Fitting a nanobody to the loops of ThiS

A site made mostly of loops offers a binder an awkward mixture: exposed backbone that needs hydrogen-bond partners, charged side chains content to stay in water, and scattered nonpolar patches. That is the problem on this face of ThiS, a sulfur carrier protein from Actinomycetes.

Target sequence: MTATVNGEAYAPRDGETVLDLVAARLGRPLGPDGQPLDGGRLGVAVAVDRAVVPRGSWSRTALADGQHIDIVTAVQGG

Starting nanobody: QVQLQESGGGLVQAGGSLRLSCAASGSVSSNYRVTWYRQAPGKQREWVATMTIFGLLFYASSVEGRFTLSRDNAKNTVYLQMNSLKPEDTAVYYCNLLRGGVEYWGQGTQVTVSS

Predicted complex (target, then binder):
Amino acid sequence: MTATVNGEAYAPRDGETVLDLVAARLGRPLGPDGQPLDGGRLGVAVAVDRAVVPRGSWSRTALADGQHIDIVTAVQGG
Amino acid sequence: QVQLQESGGGLVQAGGSLRLSCAASGSVSSNYRVTWYRQAPGKQREWVATMTIFGLLFYASSVEGRFTLSRDNAKNTVYLQMNSLKPEDTAVYYCNLLRGGVEYWGQGTQVTVSS
């Protein structure tokens, strides 16, 4: 059983965390605290199984089969 | 236990090249993120370059085009090739490995670029 990311099937890699997934999807380098190393704004939020994963927890939140992961763009006022 | 050992630092003239190595020991698979940071005396540590677990490469604007990351999975080693070195590249360079929420740091290797 795979996970889903924004409703699409996804097979987590061994040792992959929320941080790794977000960095790859945005094409941005992220530090362990989830802050972009390139100095810009990141502008996304993540939920796993409908529970928000705070940015500071991304690097220690492992991905697993069966999870429903939502990555949403956060905009001003949104 | 996982340990990181940086090597390859030294004294070099401006315009020269060095290759830094970050060798991981212990039971660490190749599914890890590697980030190089550097810290000059009296300055905050700054990001230099990152290789993601997917092999995507990112560089700080100050080093892009001059520094190149590569990996030898058989040796469990990541390299930072530093070309066209400038005096402002002088710093202690640190290798950081992140896997499964756990960070590992090396002790650092000194790079000194003389004008």

Numbering runs sequentially along each chain, with no antibody scheme. Every structure and outcome here reflects how a prediction model sees the interface, and none comes from an experiment.

At the start, the nanobody's CDR2 lies against the target's Arg13, Glu16, helical Asp20 and Ala24, and the Gly27 to Pro29 loop. Framework Trp47 covers the target's Pro29, Leu37 and Asp38, while CDR1 and CDR3 supply backbone hydrogen bonds and a salt bridge. Each mutant is made from, and compared with, the best design so far, the incumbent.

The first mutant combines F54H in CDR2 with G100A in CDR3, and it outperforms the starting design in silico. His54 keeps the old phenylalanine's contacts with the target's Arg13, Glu16, Asp20 and Ala24, and adds hydrogen bonds to Tyr10 and Glu16. Ala100 only grazes the target, losing the glycine's backbone hydrogen bond to Gly15. A polar ring plausibly suits this charged patch, though the mutations are not separated. Both are carried forward.

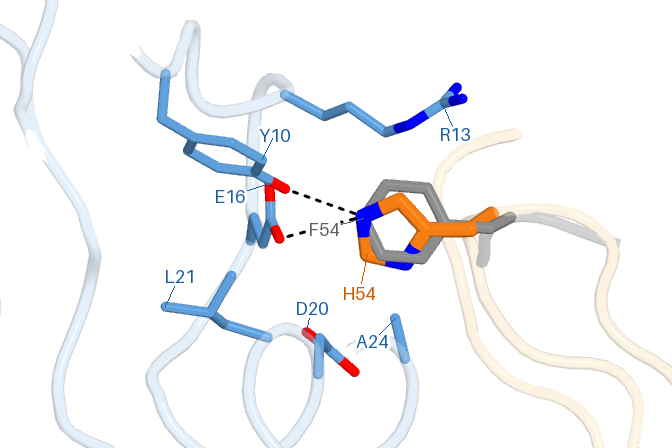
F54H, with the old side chain gray, the new one orange, and target residues including Tyr10, Arg13 and Glu16 blue. These views use one predicted model apiece and draw its polar contacts as dashes; a bond that most other predictions lack is treated as absent in the text.

With E103D in CDR3, computed binding goes down. Glu103 rests against the target's Pro32, whereas aspartate, one methylene shorter, makes no lasting contact. The binder's His54 gains a hydrogen bond to the target's Arg13, but the lost reach appears to matter more.

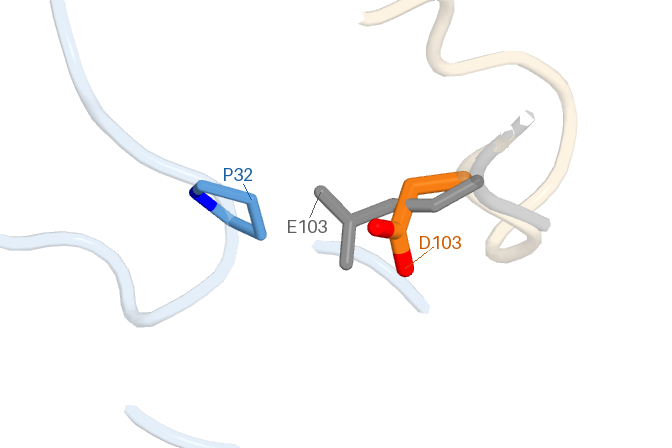
E103D beside the target's Pro32.

L98V, also in CDR3, is disfavored by the calculation. Leucine brushes the target's Leu19 and Ser59, valine only Ser59. The binder's Arg33 trades its hydrogen bond to the target's Leu30 backbone for contacts with Leu19, Asp20 and Ser59, and the binder's Gly101 loses its backbone bond to Ser59. The smaller residue seems to unsettle its neighbors.

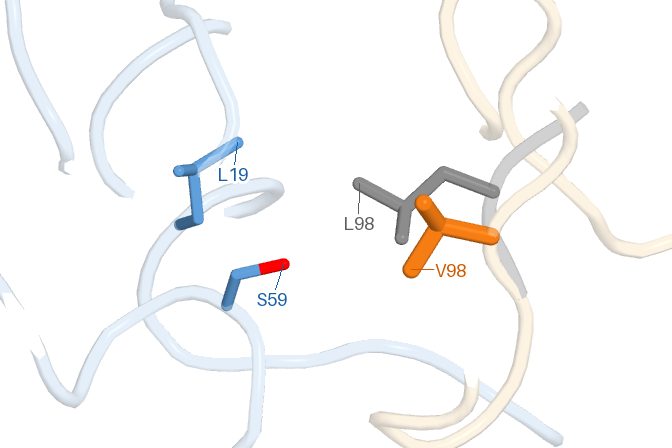
L98V with the target's Leu19 and Ser59.

The H54I mutant is a poorer predicted binder. Isoleucine still meets the target's Arg13 and Ala24, but its hydrocarbon side chain cannot hydrogen-bond to Tyr10 or Glu16, which probably accounts for the decline.

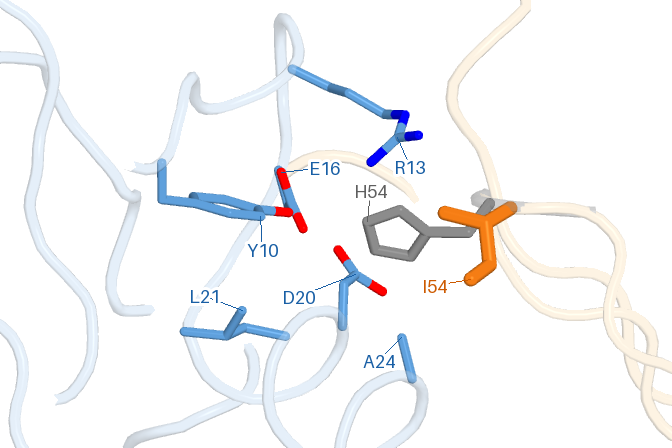
H54I among the target's Tyr10, Arg13, Glu16 and Ala24.

H54T underperforms in silico as well. Threonine touches only the target's Arg13, and its hydroxyl replaces none of histidine's hydrogen bonds. Polarity evidently needs enough length behind it to reach these partners.

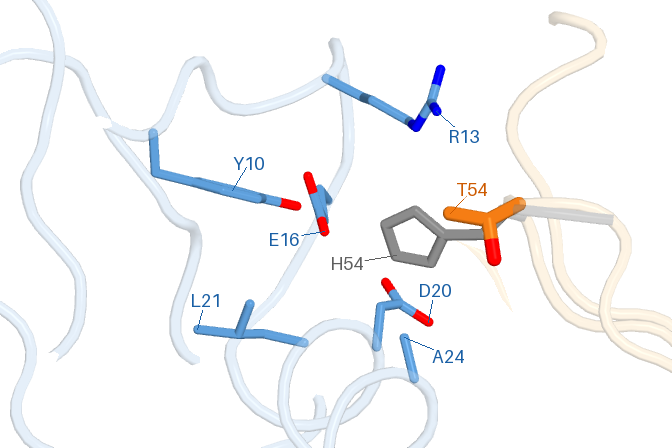
H54T with the target's Tyr10, Arg13, Glu16 and Asp20.

T50V in CDR2 is computed to be unfavorable. Threonine lightly touches the target's Pro29 and Leu37, valine only Leu37. The binder's Trp47 loses contact with the target's Asp38, while His54 gains a hydrogen bond to Arg13. These modest shifts do not clearly explain why swapping a hydroxyl for a methyl is costly.

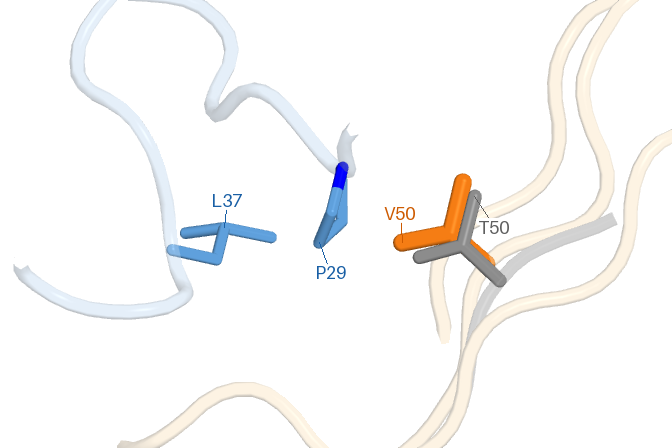
T50V near the target's Pro29 and Leu37.

Pairing L56E in CDR2 with L98Y sends computed binding sharply down. Glu56 contacts the target's Ala24 as leucine did, but places a charge against a methyl group. Tyr98 settles against the target's Leu19 and Ser59 and hydrogen-bonds to the Ser59 backbone, while the binder's Gly101 loses its own bond there. Either mutation could be responsible.

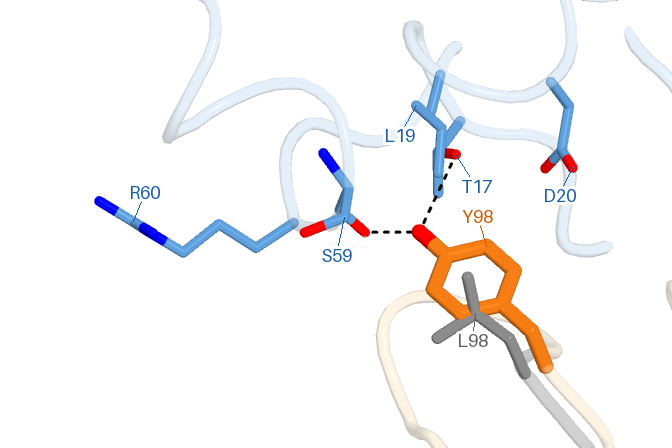
L98Y, from the double mutant, with the target's Thr17, Leu19 and Ser59.

L98F alone underperforms the incumbent in silico. The ring lies against the target's Pro32 and Ser59, a firmer contact than leucine's glancing touch on Leu19 and Ser59. The contacts therefore give no clear reason for the loss.

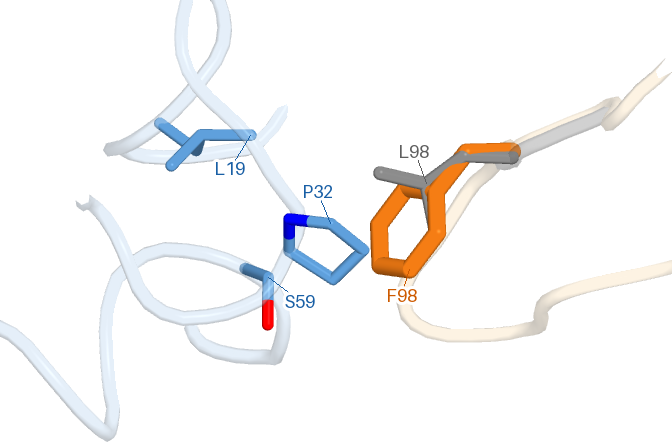
L98F with the target's Leu19, Pro32 and Ser59.

R33Q in CDR1 is favored by the calculation and becomes the incumbent. Glutamine keeps arginine's hydrogen bond to the target's Leu30 backbone, and the binder's Asn31 and Thr50 now nestle against the target's Asp14 and Pro29, respectively. A shorter, neutral side chain may make the same bond with less crowding and less cost in shedding water.

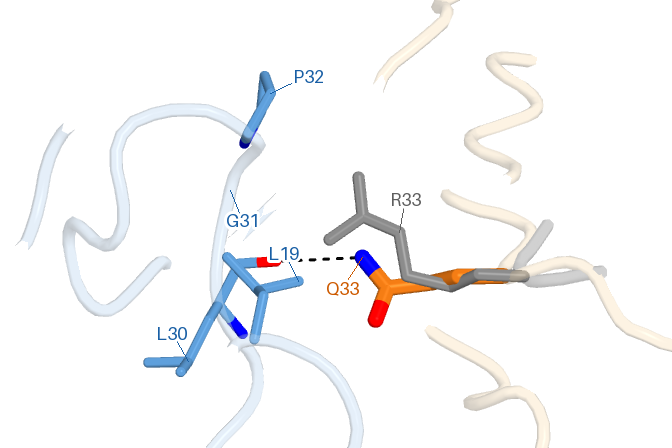
R33Q beside the target's Leu19, Leu30 and Pro32.

T52S in CDR2 leaves computed binding essentially unchanged. Neither side chain holds a contact with the target, and although the binder's His54 picks up contact with the target's Asp20, threonine stays.

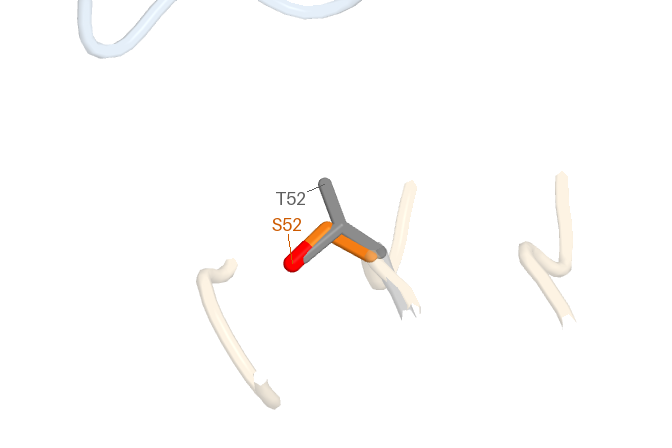
T52S, with no target residue close enough to be drawn.

Q33F is computed to be strongly unfavorable. Phenylalanine leans on the target's Ala23 but cannot hydrogen-bond to the Leu30 backbone, and the Asn31 and Thr50 contacts that arrived with glutamine disappear. Both arginine and glutamine make that bond, so its loss, perhaps with the ring's bulk, is the likely cause.

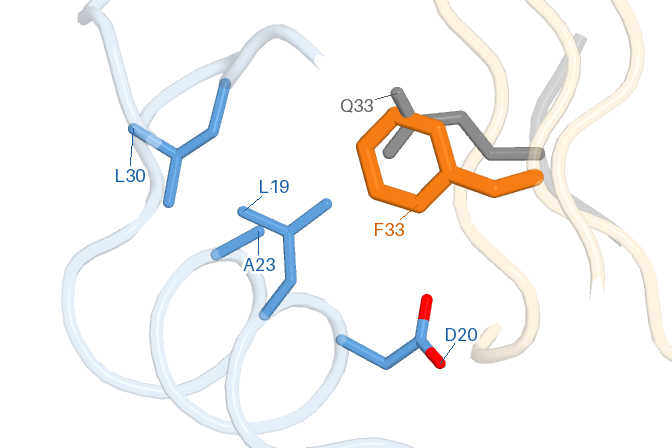
Q33F with the target's Leu19, Ala23 and Leu30.

For H54L, computed binding goes down. In this incumbent, histidine hydrogen-bonds to the target's Arg13 and Glu16. Leucine keeps the nonpolar contact with Arg13 and Ala24 but forms neither bond, and the binder's Ile53 slips away from Arg13. Again the patch seems to want a polar group that can reach.

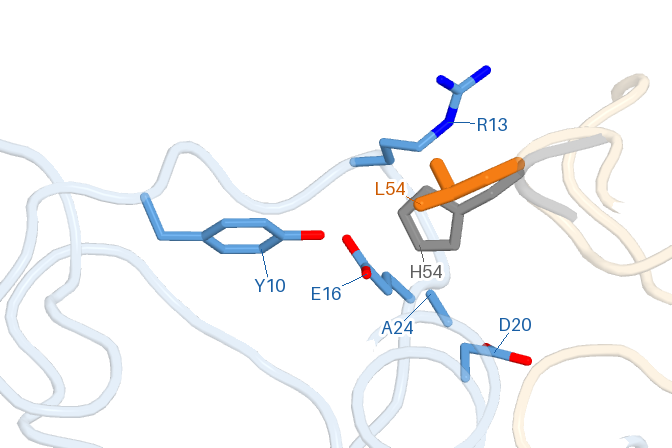
H54L among the target's Arg13, Glu16 and Ala24.

The T50K mutant is a much poorer predicted binder. Threonine sits against the target's Pro29, while lysine extends to Leu37 and hydrogen-bonds to the Leu30 backbone. The binder's Gln33 gives up that backbone and bonds to the target's Asp20 instead, and Trp47 exchanges its Asp38 contact for a bond to the Leu37 backbone. Lysine apparently displaces a useful partner while bringing charge into nonpolar surroundings.

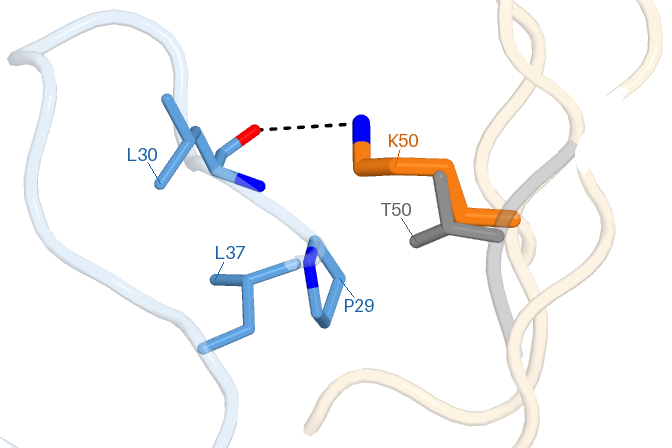
T50K with the target's Pro29, Leu30 and Leu37.

I53F in CDR2 outperforms the incumbent in silico and replaces it. The ring keeps isoleucine's contacts with the target's Arg13, Glu16 and Asp20 and also covers Gly15, where the absence of a side chain plausibly welcomes a flat face. The binder's Arg99 adds a hydrogen bond to the target's Asp14 backbone, although Asn31 lies less snugly on Asp14 and Leu56 leaves Ala24.

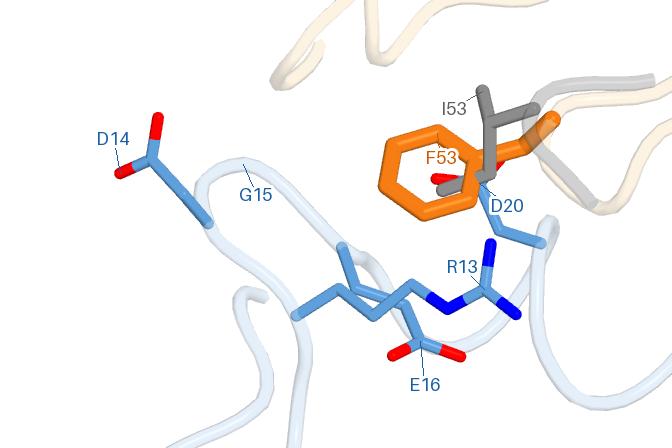
I53F over the target's Arg13, Gly15, Glu16 and Asp20.

F58Y in CDR2, together with L98F, is disfavored by the calculation. Tyr58 keeps the contacts with the target's Gly27, Arg28 and Pro29 and adds a hydrogen bond to the Gly27 backbone. Phe98 spreads onto the target's Leu19 and Ser59, beyond the Pro32 that leucine now touches. These gains do not explain the decline, but L98F was unfavorable alone, so Tyr58 need not be at fault.

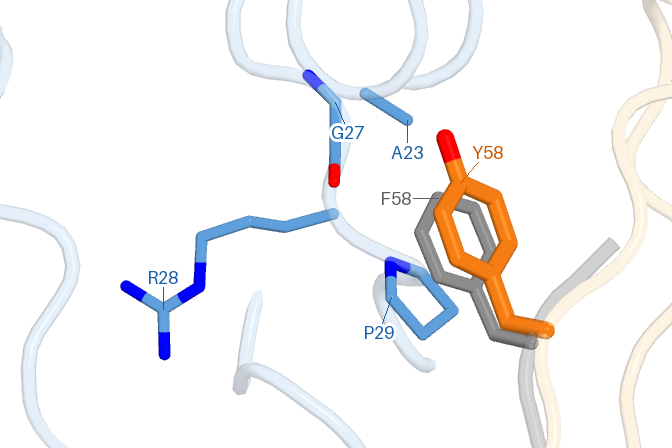
F58Y along the target's Gly27, Arg28 and Pro29.

S29H in CDR1 makes no appreciable difference in silico and is not kept. Serine and histidine both merely skim the target's Asp14, as expected at the rim of an interface.

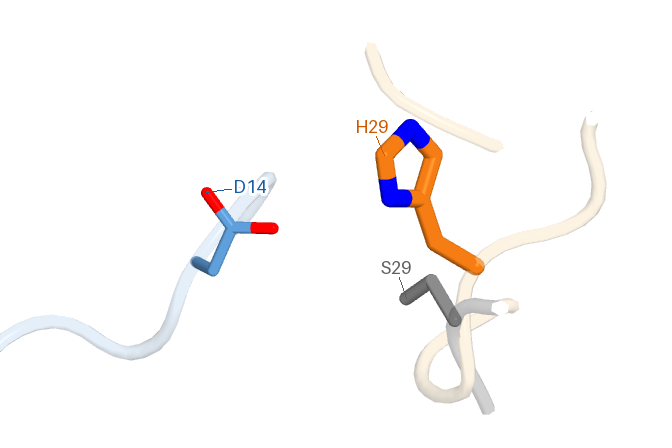
S29H near the target's Asp14.

Combining F53L with H54L gives a poorer predicted binder. Leu53 keeps the target's Glu16 and Asp20 but loses Arg13 and Gly15. Leu54 touches Arg13 and Glu16 without histidine's hydrogen bonds to Tyr10 and Glu16, and the binder's Leu56 returns to the target's Ala24. Since H54L was already unfavorable alone, the share of F53L is uncertain.

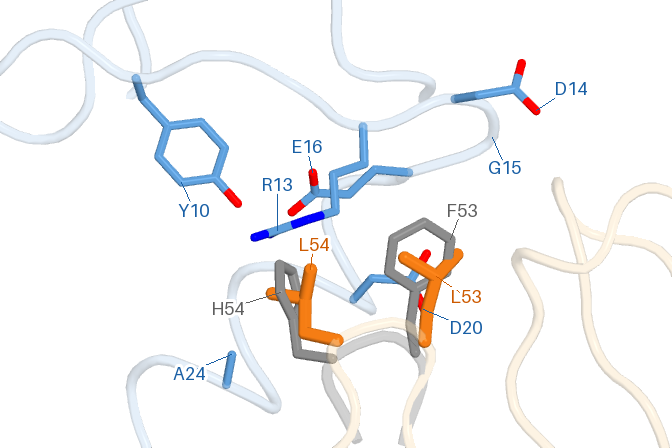
F53L and H54L with the target's Tyr10, Arg13, Gly15 and Glu16.

L98Y on its own is computed to be about neutral, and leucine stays. Tyrosine extends from the target's Pro32 to Leu19 and Ser59, hydrogen-bonding to Thr17 and the Ser59 backbone. Those bonds may offset a cost of the ring that phenylalanine cannot, although the binder's Asn31 loses its bond to the target's Asp14 backbone. This points toward L56E in the earlier double mutant, with the caution that the background has changed.

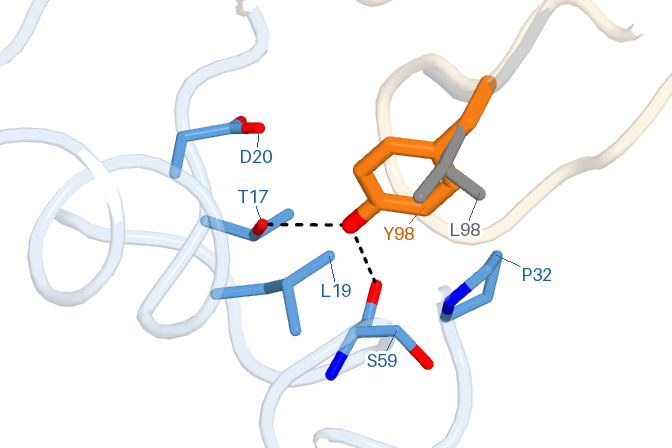
L98Y with the target's Thr17, Leu19, Pro32 and Ser59.

With E103L, computed binding holds about level, and the mutation is not adopted. Leucine rests on the target's Pro32 just as glutamate does, while the binder's Asn31 loses its bond to the target's Asp14 backbone. Taken with E103D, this suggests that nonpolar contact with the proline matters more than charge.

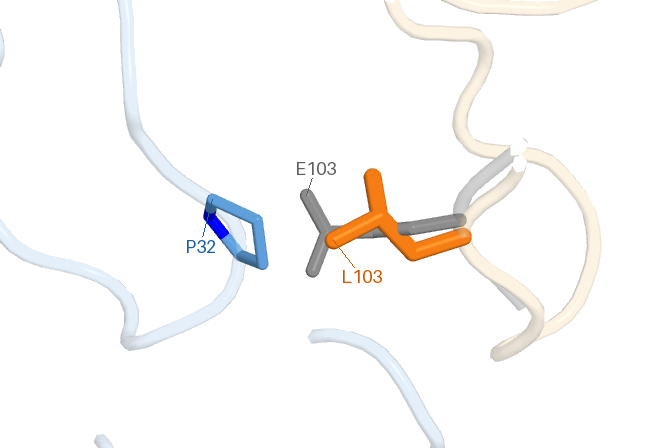
E103L beside the target's Pro32.

The best design overall carries R33Q, I53F, F54H and G100A. It is a far better predicted binder than the start, and its interface is modelled with confidence.

Final nanobody: QVQLQESGGGLVQAGGSLRLSCAASGSVSSNYQVTWYRQAPGKQREWVATMTFHGLLFYASSVEGRFTLSRDNAKNTVYLQMNSLKPEDTAVYYCNLLRAGVEYWGQGTQVTVSS

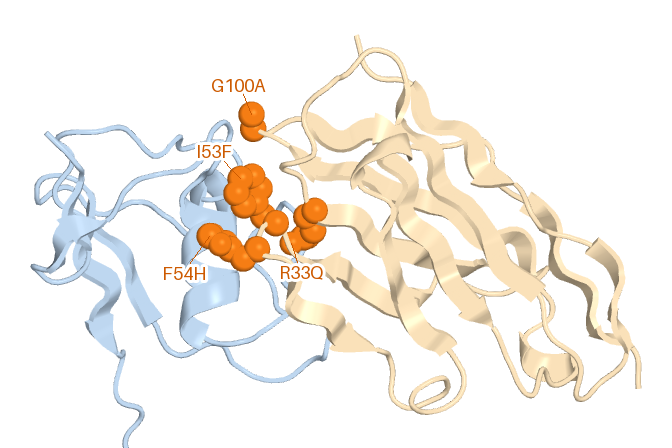
The whole final complex, with the target pale blue, the binder pale orange and the side chains that differ from the start as orange spheres.

On the target's charged patch, the predictions favor neighboring rings: phenylalanine at binder position 53 covering Arg13, Gly15, Glu16 and Asp20, and histidine at 54 hydrogen-bonding to Tyr10 and Glu16. At binder position 33 they favor glutamine, a neutral partner for the target's Leu30 backbone, with a small threonine at 50 beside the target's Pro29. Position 103 appears to need enough reach to lie on the target's Pro32, and at 98 nothing tried improves on leucine.

The final model also has the binder's Trp47 and Phe58 flanking the target's Pro29, Asn31 and Arg99 holding the target's Asp14, and Gly101 bonding to the target's Ser59 backbone, though none of these is changed alone. The calculations argue against aliphatic or short side chains at binder position 54, phenylalanine at 33, lysine or valine at 50, valine or phenylalanine at 98, aspartate at 103 and, tentatively, glutamate at 56. Extra contacts alone do not reliably raise predicted binding here, especially when they displace an existing backbone hydrogen bond.